The target was a CBS domain-containing protein.

Target sequence: MSVKAILNEKGSNVITVTAQVTVQQAASLLHENHIGAVVVVDPEEHIVGIMTERDIVASIARYGAACLDKPVSSVMWQNVYCCREEMSVDSLMEMMSKFRARHLPVEREGRLAGIISIGDVVKYHIRAIENEAEQIKAYIAG

Starting binder sequence: SSDDEERKMLKKQLKRAKKIEKTLKKLEEILSDEDDEELNRLIRRLMKEIRENIKMLRDLLNN

All structures and all effects of sequence changes described here were predicted computationally, not measured.

## Trial 1

N53D, in the binder's second helix, left predicted affinity essentially unchanged and was not kept. Asparagine had packed against target I136 and I140, whereas aspartate retained only I140. Elsewhere, binder I20 reached target A133 and binder E49 formed a salt bridge with target K137, possibly offsetting the loss.

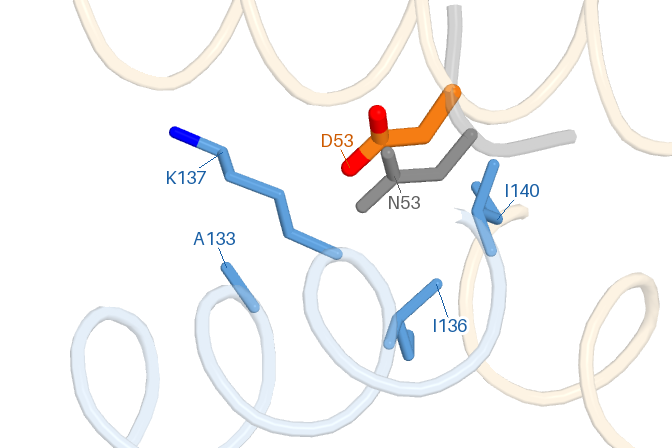
N53D near target A133, I136, K137 and I140, with the old side chain gray, the new one orange and target residues blue. Each close-up shows one of several predicted models, with close polar atoms joined by dashes; the text follows the consensus of the predictions, so the two can differ.

## Trial 2

R16K/L57V, one change in each helix, greatly underperformed in silico, and the variant could not be placed reliably on the target. Binder R16 had formed a salt bridge with target E132, hydrogen-bonded to Q135 and packed against I136, while binder L57 had rested on target I140. Both replacements shortened a contacting side chain, but their effects could not be separated here.

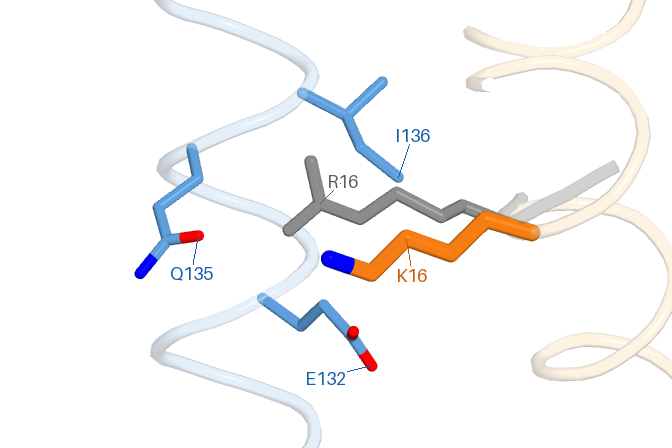
R16K, overlaid on the earlier pose, with target E132, Q135 and I136.

## Trial 3

With K26P in the first helix, predicted binding stayed level, and the change was not adopted. Proline packed against target M93, which lysine had only grazed. Nearby contacts shifted: binder I30 traded target M93 for M96, and binder L27 and L31 lost target H125 and V122, respectively. Proline tends to distort helices, which may explain the rearrangement.

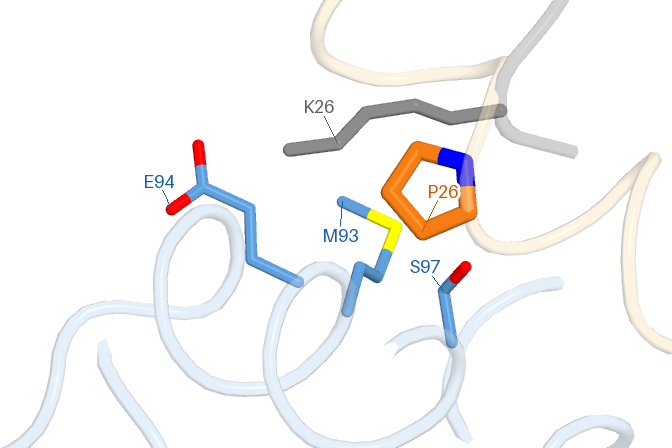
K26P beside target M93, E94 and S97.

## Trial 4

L10F, early in the first helix, was computed to be highly unfavorable. Leucine had made only marginal contact with target Y139, and the variant had no dependable binding pose. The larger ring may have been hard to accommodate, although so slight an original contact offered little explanation.

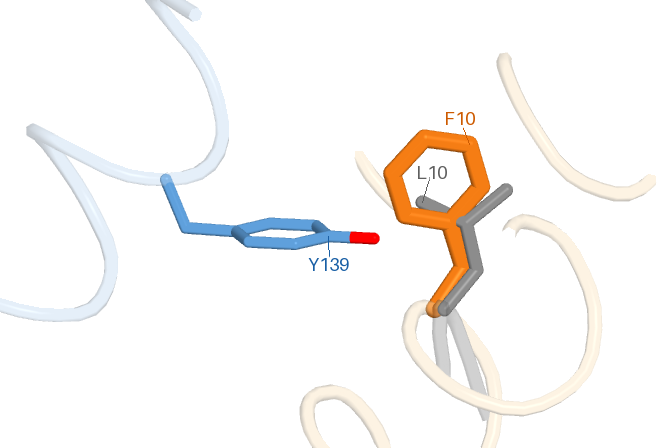
L10F, overlaid on the earlier pose, with target Y139.

## Trial 5

The modelled interface improved with I30M, near the end of the first helix, and this variant became the working design. Methionine kept isoleucine's contacts with target M93 and I118 and added M96. Its longer, flexible side chain probably fitted this hydrophobic patch better, outweighing the loss of a salt bridge between binder D33 and target R102.

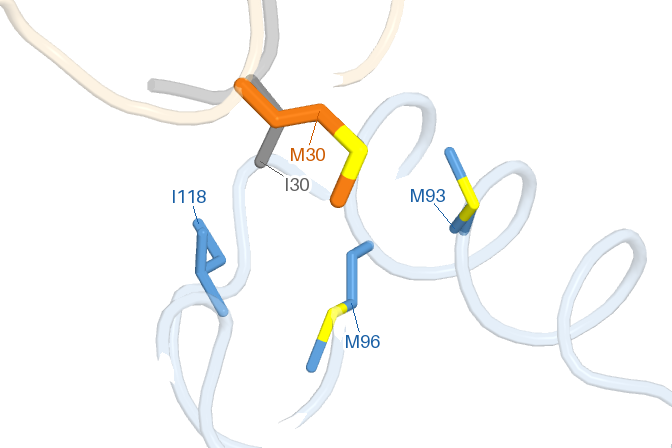
I30M with target M93, M96 and I118.

## Trial 6

Predicted affinity was much lower for L39W/I43Y, both in the second helix. Binder L39 had packed against target V122 and K123, and binder I43 against target V122 and I126. No reliable complex emerged, suggesting that this closely packed region could not take two bulky aromatic groups, though either alone might have been responsible.

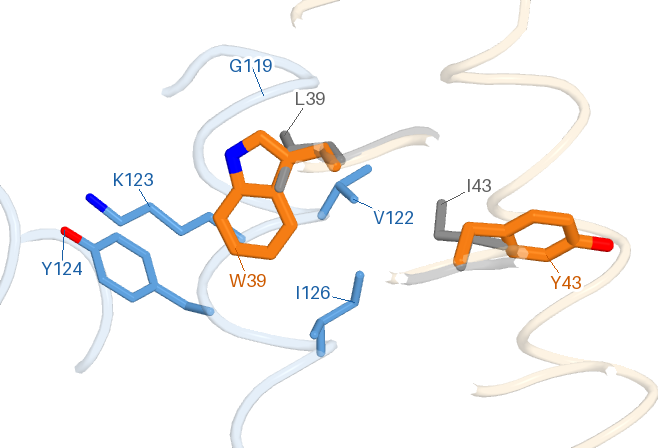
L39W/I43Y, overlaid on the earlier pose, with target G119, V122, K123, Y124 and I126.

## Trial 7

R16Y/L27A, both in the first helix, made predicted binding far weaker and left the pose uncertain. Tyrosine could not reproduce the salt bridge from binder R16 to target E132. Alanine removed most of the side chain with which binder L27 had contacted target M93, V122 and H125. That lost packing was a plausible cause, but neither change was tested alone.

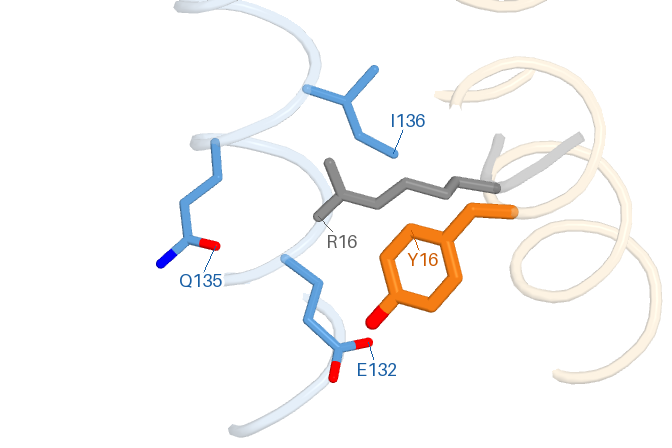
R16Y with target E132, Q135 and I136.

## Trial 8

The modelled interface deteriorated sharply with M9F/L27I/S32I, spread along the first helix. Binder M9 had packed on target Y139, binder L27 had lain against target M93, V122 and H125, and binder S32 had only brushed target R54 and R102. Added bulk at position 9 or branching near the backbone at 27 and 32 may have disturbed the fit, but without a trustworthy pose the cause remained open.

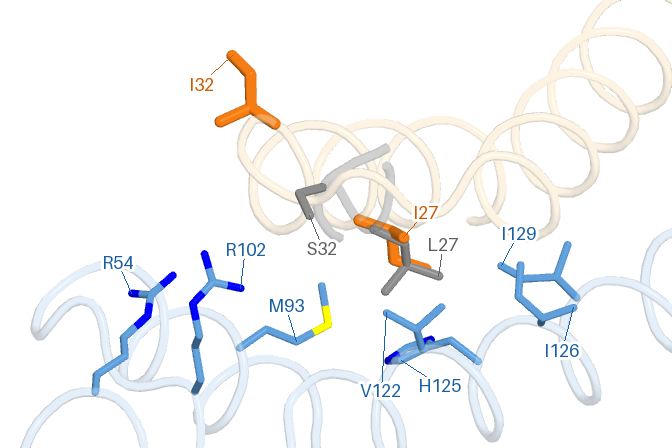
L27I and S32I with target R54, M93, R102, V122, H125, I126 and I129.

## Trial 9

N53F, in the second helix, fell far below the working design in silico and yielded no convincing pose. Asparagine's neighbors, target I136 and I140, were hydrophobic, so phenylalanine might have seemed a natural match. Since the similarly sized aspartate had been tolerated, the limit at this position was more likely space than polarity.

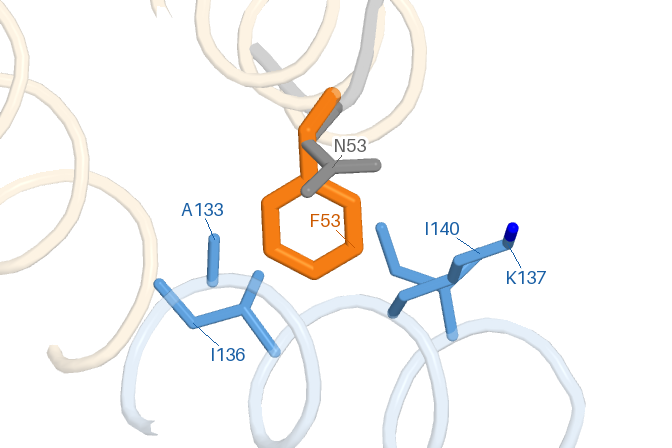
N53F, overlaid on the earlier pose, with target A133, I136, K137 and I140.

## Trial 10

For Q13R, in the first helix, predicted affinity was much lower. Glutamine had packed against target Y139, while arginine instead formed a salt bridge with target E132 and a hydrogen bond to Q135. Binder R16 lost target Q135 and I136, and packing shifted along both helices. The two arginines may have competed for the same partners, so that the new polar contacts came at the expense of the existing fit.

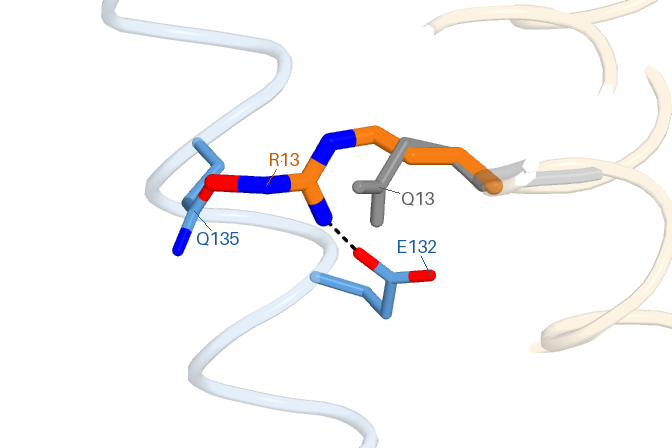
Q13R with target E132 and Q135, the old binder being overlaid on the new pose.

## Trial 11

L24E, in the middle of the first helix, was computed to be strongly unfavorable, with no well-defined complex. Leucine had packed against target I129. Glutamate presumably removed that hydrophobic contact and placed a charge where it was costly to bury.

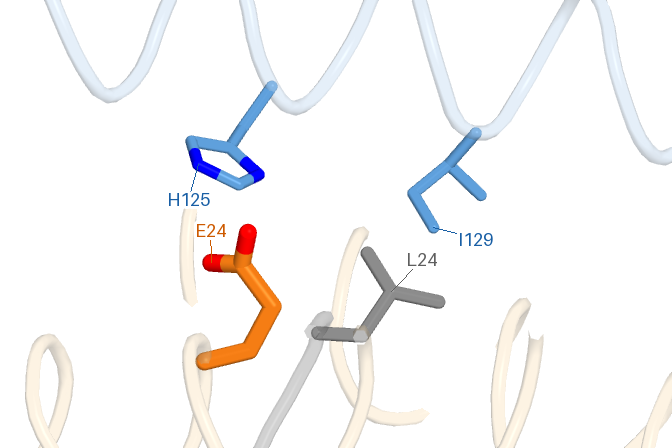
L24E with target H125 and I129.

## Trial 12

R45K, in the second helix, performed on a par with the working design in silico and was not retained. Arginine's salt bridge to target E130 disappeared, and lysine found no stable partner. In the binder's loop, D33 gained a backbone hydrogen bond to target R54 and E34 a salt bridge to target R102. The bridge to E130 was apparently dispensable, or these gains compensated.

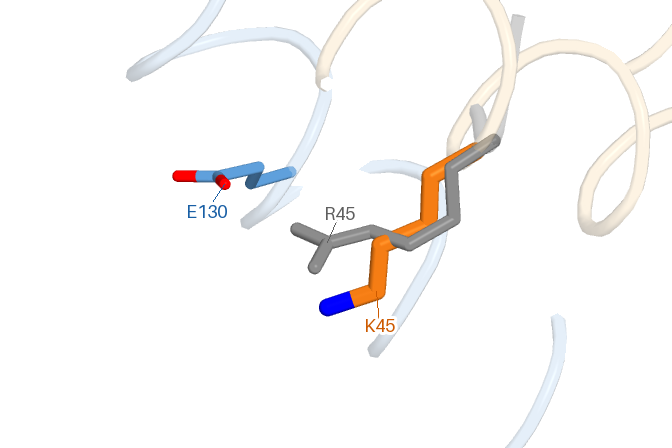
R45K with target E130.

## Trial 13

L10V/R16K, both in the first helix, had no appreciable effect on predicted binding, so the working design stood. Valine preserved the packing that binder L10 now made on target Y139, which binder L57 also reached. Lysine gave up the polar contacts with target E132 and Q135 and scarcely met I136. This tolerance pointed toward L57V as the liability in trial 2, although the surrounding sequence differed.

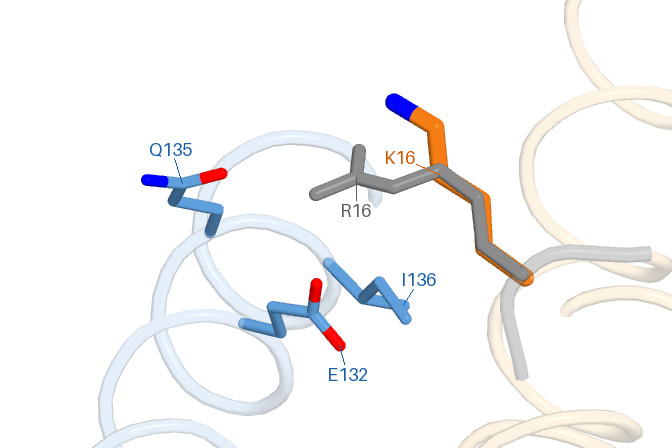
R16K with target E132, Q135 and I136.

## Trial 14

Predicted affinity was about the same with L27F, in the first helix, and leucine was kept. Phenylalanine maintained the contacts with target M93, V122 and H125 and added I126, while binder I20 reached target A133. This site appeared to have room for an aromatic ring, but the extra contact brought no clear benefit.

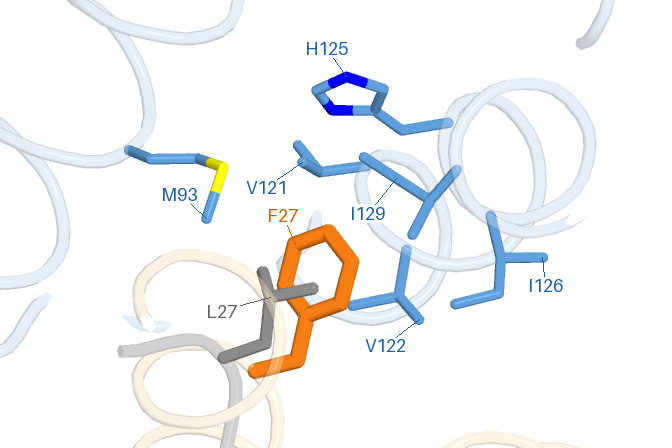
L27F with target M93, V121, V122, H125, I126 and I129.

## Trial 15

E6R/K26R, both in the first helix, outperformed the working design in silico and replaced it. Binder position 6 remained at the fringe of target Y139, and position 26 still packed against target M93, so the contacts did not explain the gain. A more positive binder might suit nearby acidic target residues such as D90 and E94, but no new salt bridge appeared.

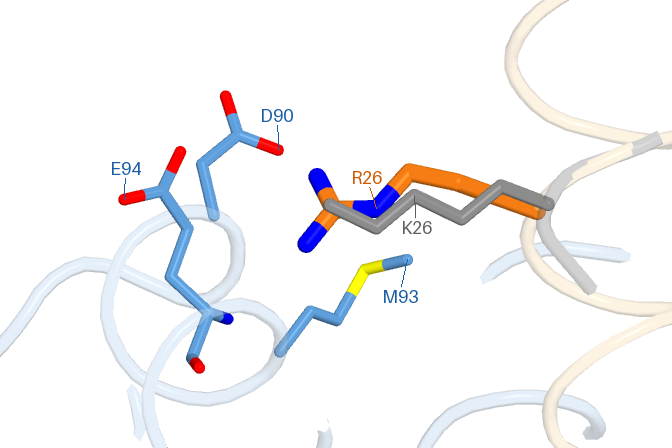
K26R with target D90, M93 and E94.

## Trial 16

Predicted binding was stronger with R16I/S32E/L42A, and all three changes were carried forward. In the first helix, isoleucine gave up arginine's bonds to target E132 and Q135 but kept the packing on I136, while E32 made no persistent target contact. In the second, alanine still touched target I126. Binder I20 gained target I129, and binder L27 lost target M93. Hydrophobic packing may have been sufficient at position 16, though no single change could be credited.

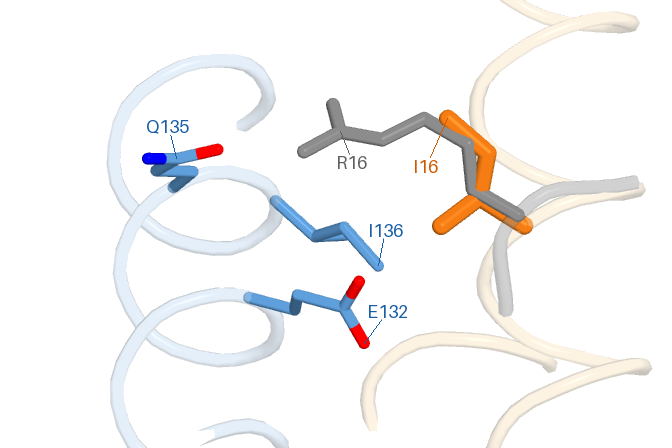
R16I with target E132, Q135 and I136.

## Trial 17

R45N/M56K, both in the second helix, was computed to be roughly neutral and was set aside. Asparagine lost the salt bridge to target E130, again suggesting that it mattered little. Lysine packed against target I140 as methionine had, probably through the nonpolar part of its side chain.

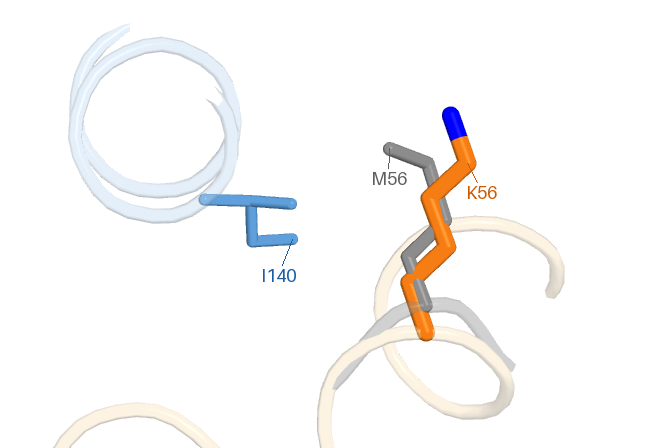
M56K with target I140.

## Trial 18

A42F/L46V, a turn apart in the second helix, underperformed in silico by a wide margin. Phenylalanine contacted target E130 as well as I126, but valine lost leucine's contacts with target I126 and I129, keeping only E130. New contacts from binder L27 to target M93 and binder I50 to target A133 did not compensate. Lost packing at position 46, crowding at 42, or both may have been responsible.

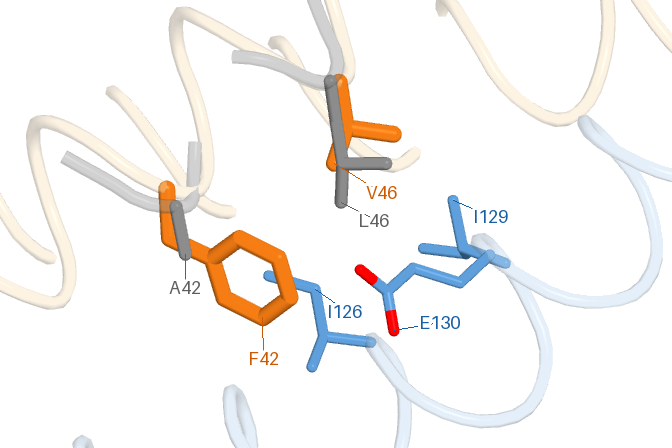
A42F/L46V with target I126, I129 and E130.

## Trial 19

With A17P/L31V/D33N, in the first helix and the following loop, the modelled interface deteriorated greatly. Proline packed against target I136, which alanine had merely skimmed, and valine kept leucine's contact with target V122. Asparagine lost aspartate's salt bridge to target R102 and backbone hydrogen bond to R54. Target Y139 lost binder M9 and gained binder L57. Helix distortion and a loosened loop were both possible causes.

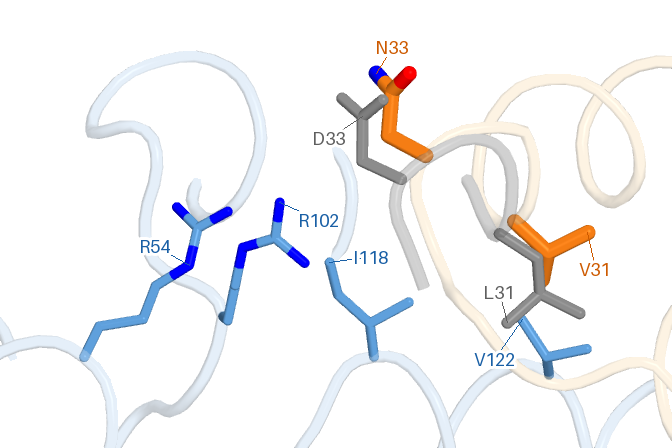
L31V and D33N with target R54, R102, I118 and V122.

## Final design and target preferences

The best design came from trial 16 and carried E6R/R16I/K26R/I30M/S32E/L42A. Its interface was modelled with confidence, and it far outperformed the starting binder in silico.

Final binder sequence: SSDDERRKMLKKQLKIAKKIEKTLKRLEEMLEDEDDEELNRAIRRLMKEIRENIKMLRDLLNN

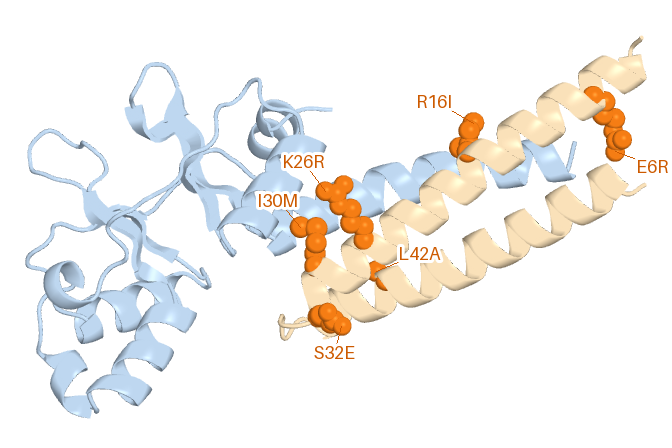
The final complex, with the target pale blue, the binder pale orange and side chains that differ from the start shown as orange spheres.

The predictions favored two helices presenting mainly aliphatic side chains to the target's hydrophobic surface. Binder L24, L27, L31, L39, I43 and L46 covered the stretch containing target V122, I126 and I129, with phenylalanine also tolerated at 27. Methionine at binder position 30, against target M93 and I118, was the only individually established gain. At the other end, binder I16, N53 and L57 met target I136 and I140, while binder M9, L10 and Q13 met target Y139. The modelled results favored modest side chains at 10 and 53 and glutamine over arginine at 13.

Acidic binder residues at 33 and 34 complemented target R102, though their contribution was not isolated, whereas salt bridges to target E130 and E132 appeared expendable. Arginine at binder positions 6 and 26 was favored as a pair. The predictions argued most directly against glutamate at 24, phenylalanine at 10 or 53, and arginine at 13. Less certainly, because these changes came in combinations, they disfavored large aromatics at 39 and 43 and smaller side chains at 27, 46 and 57.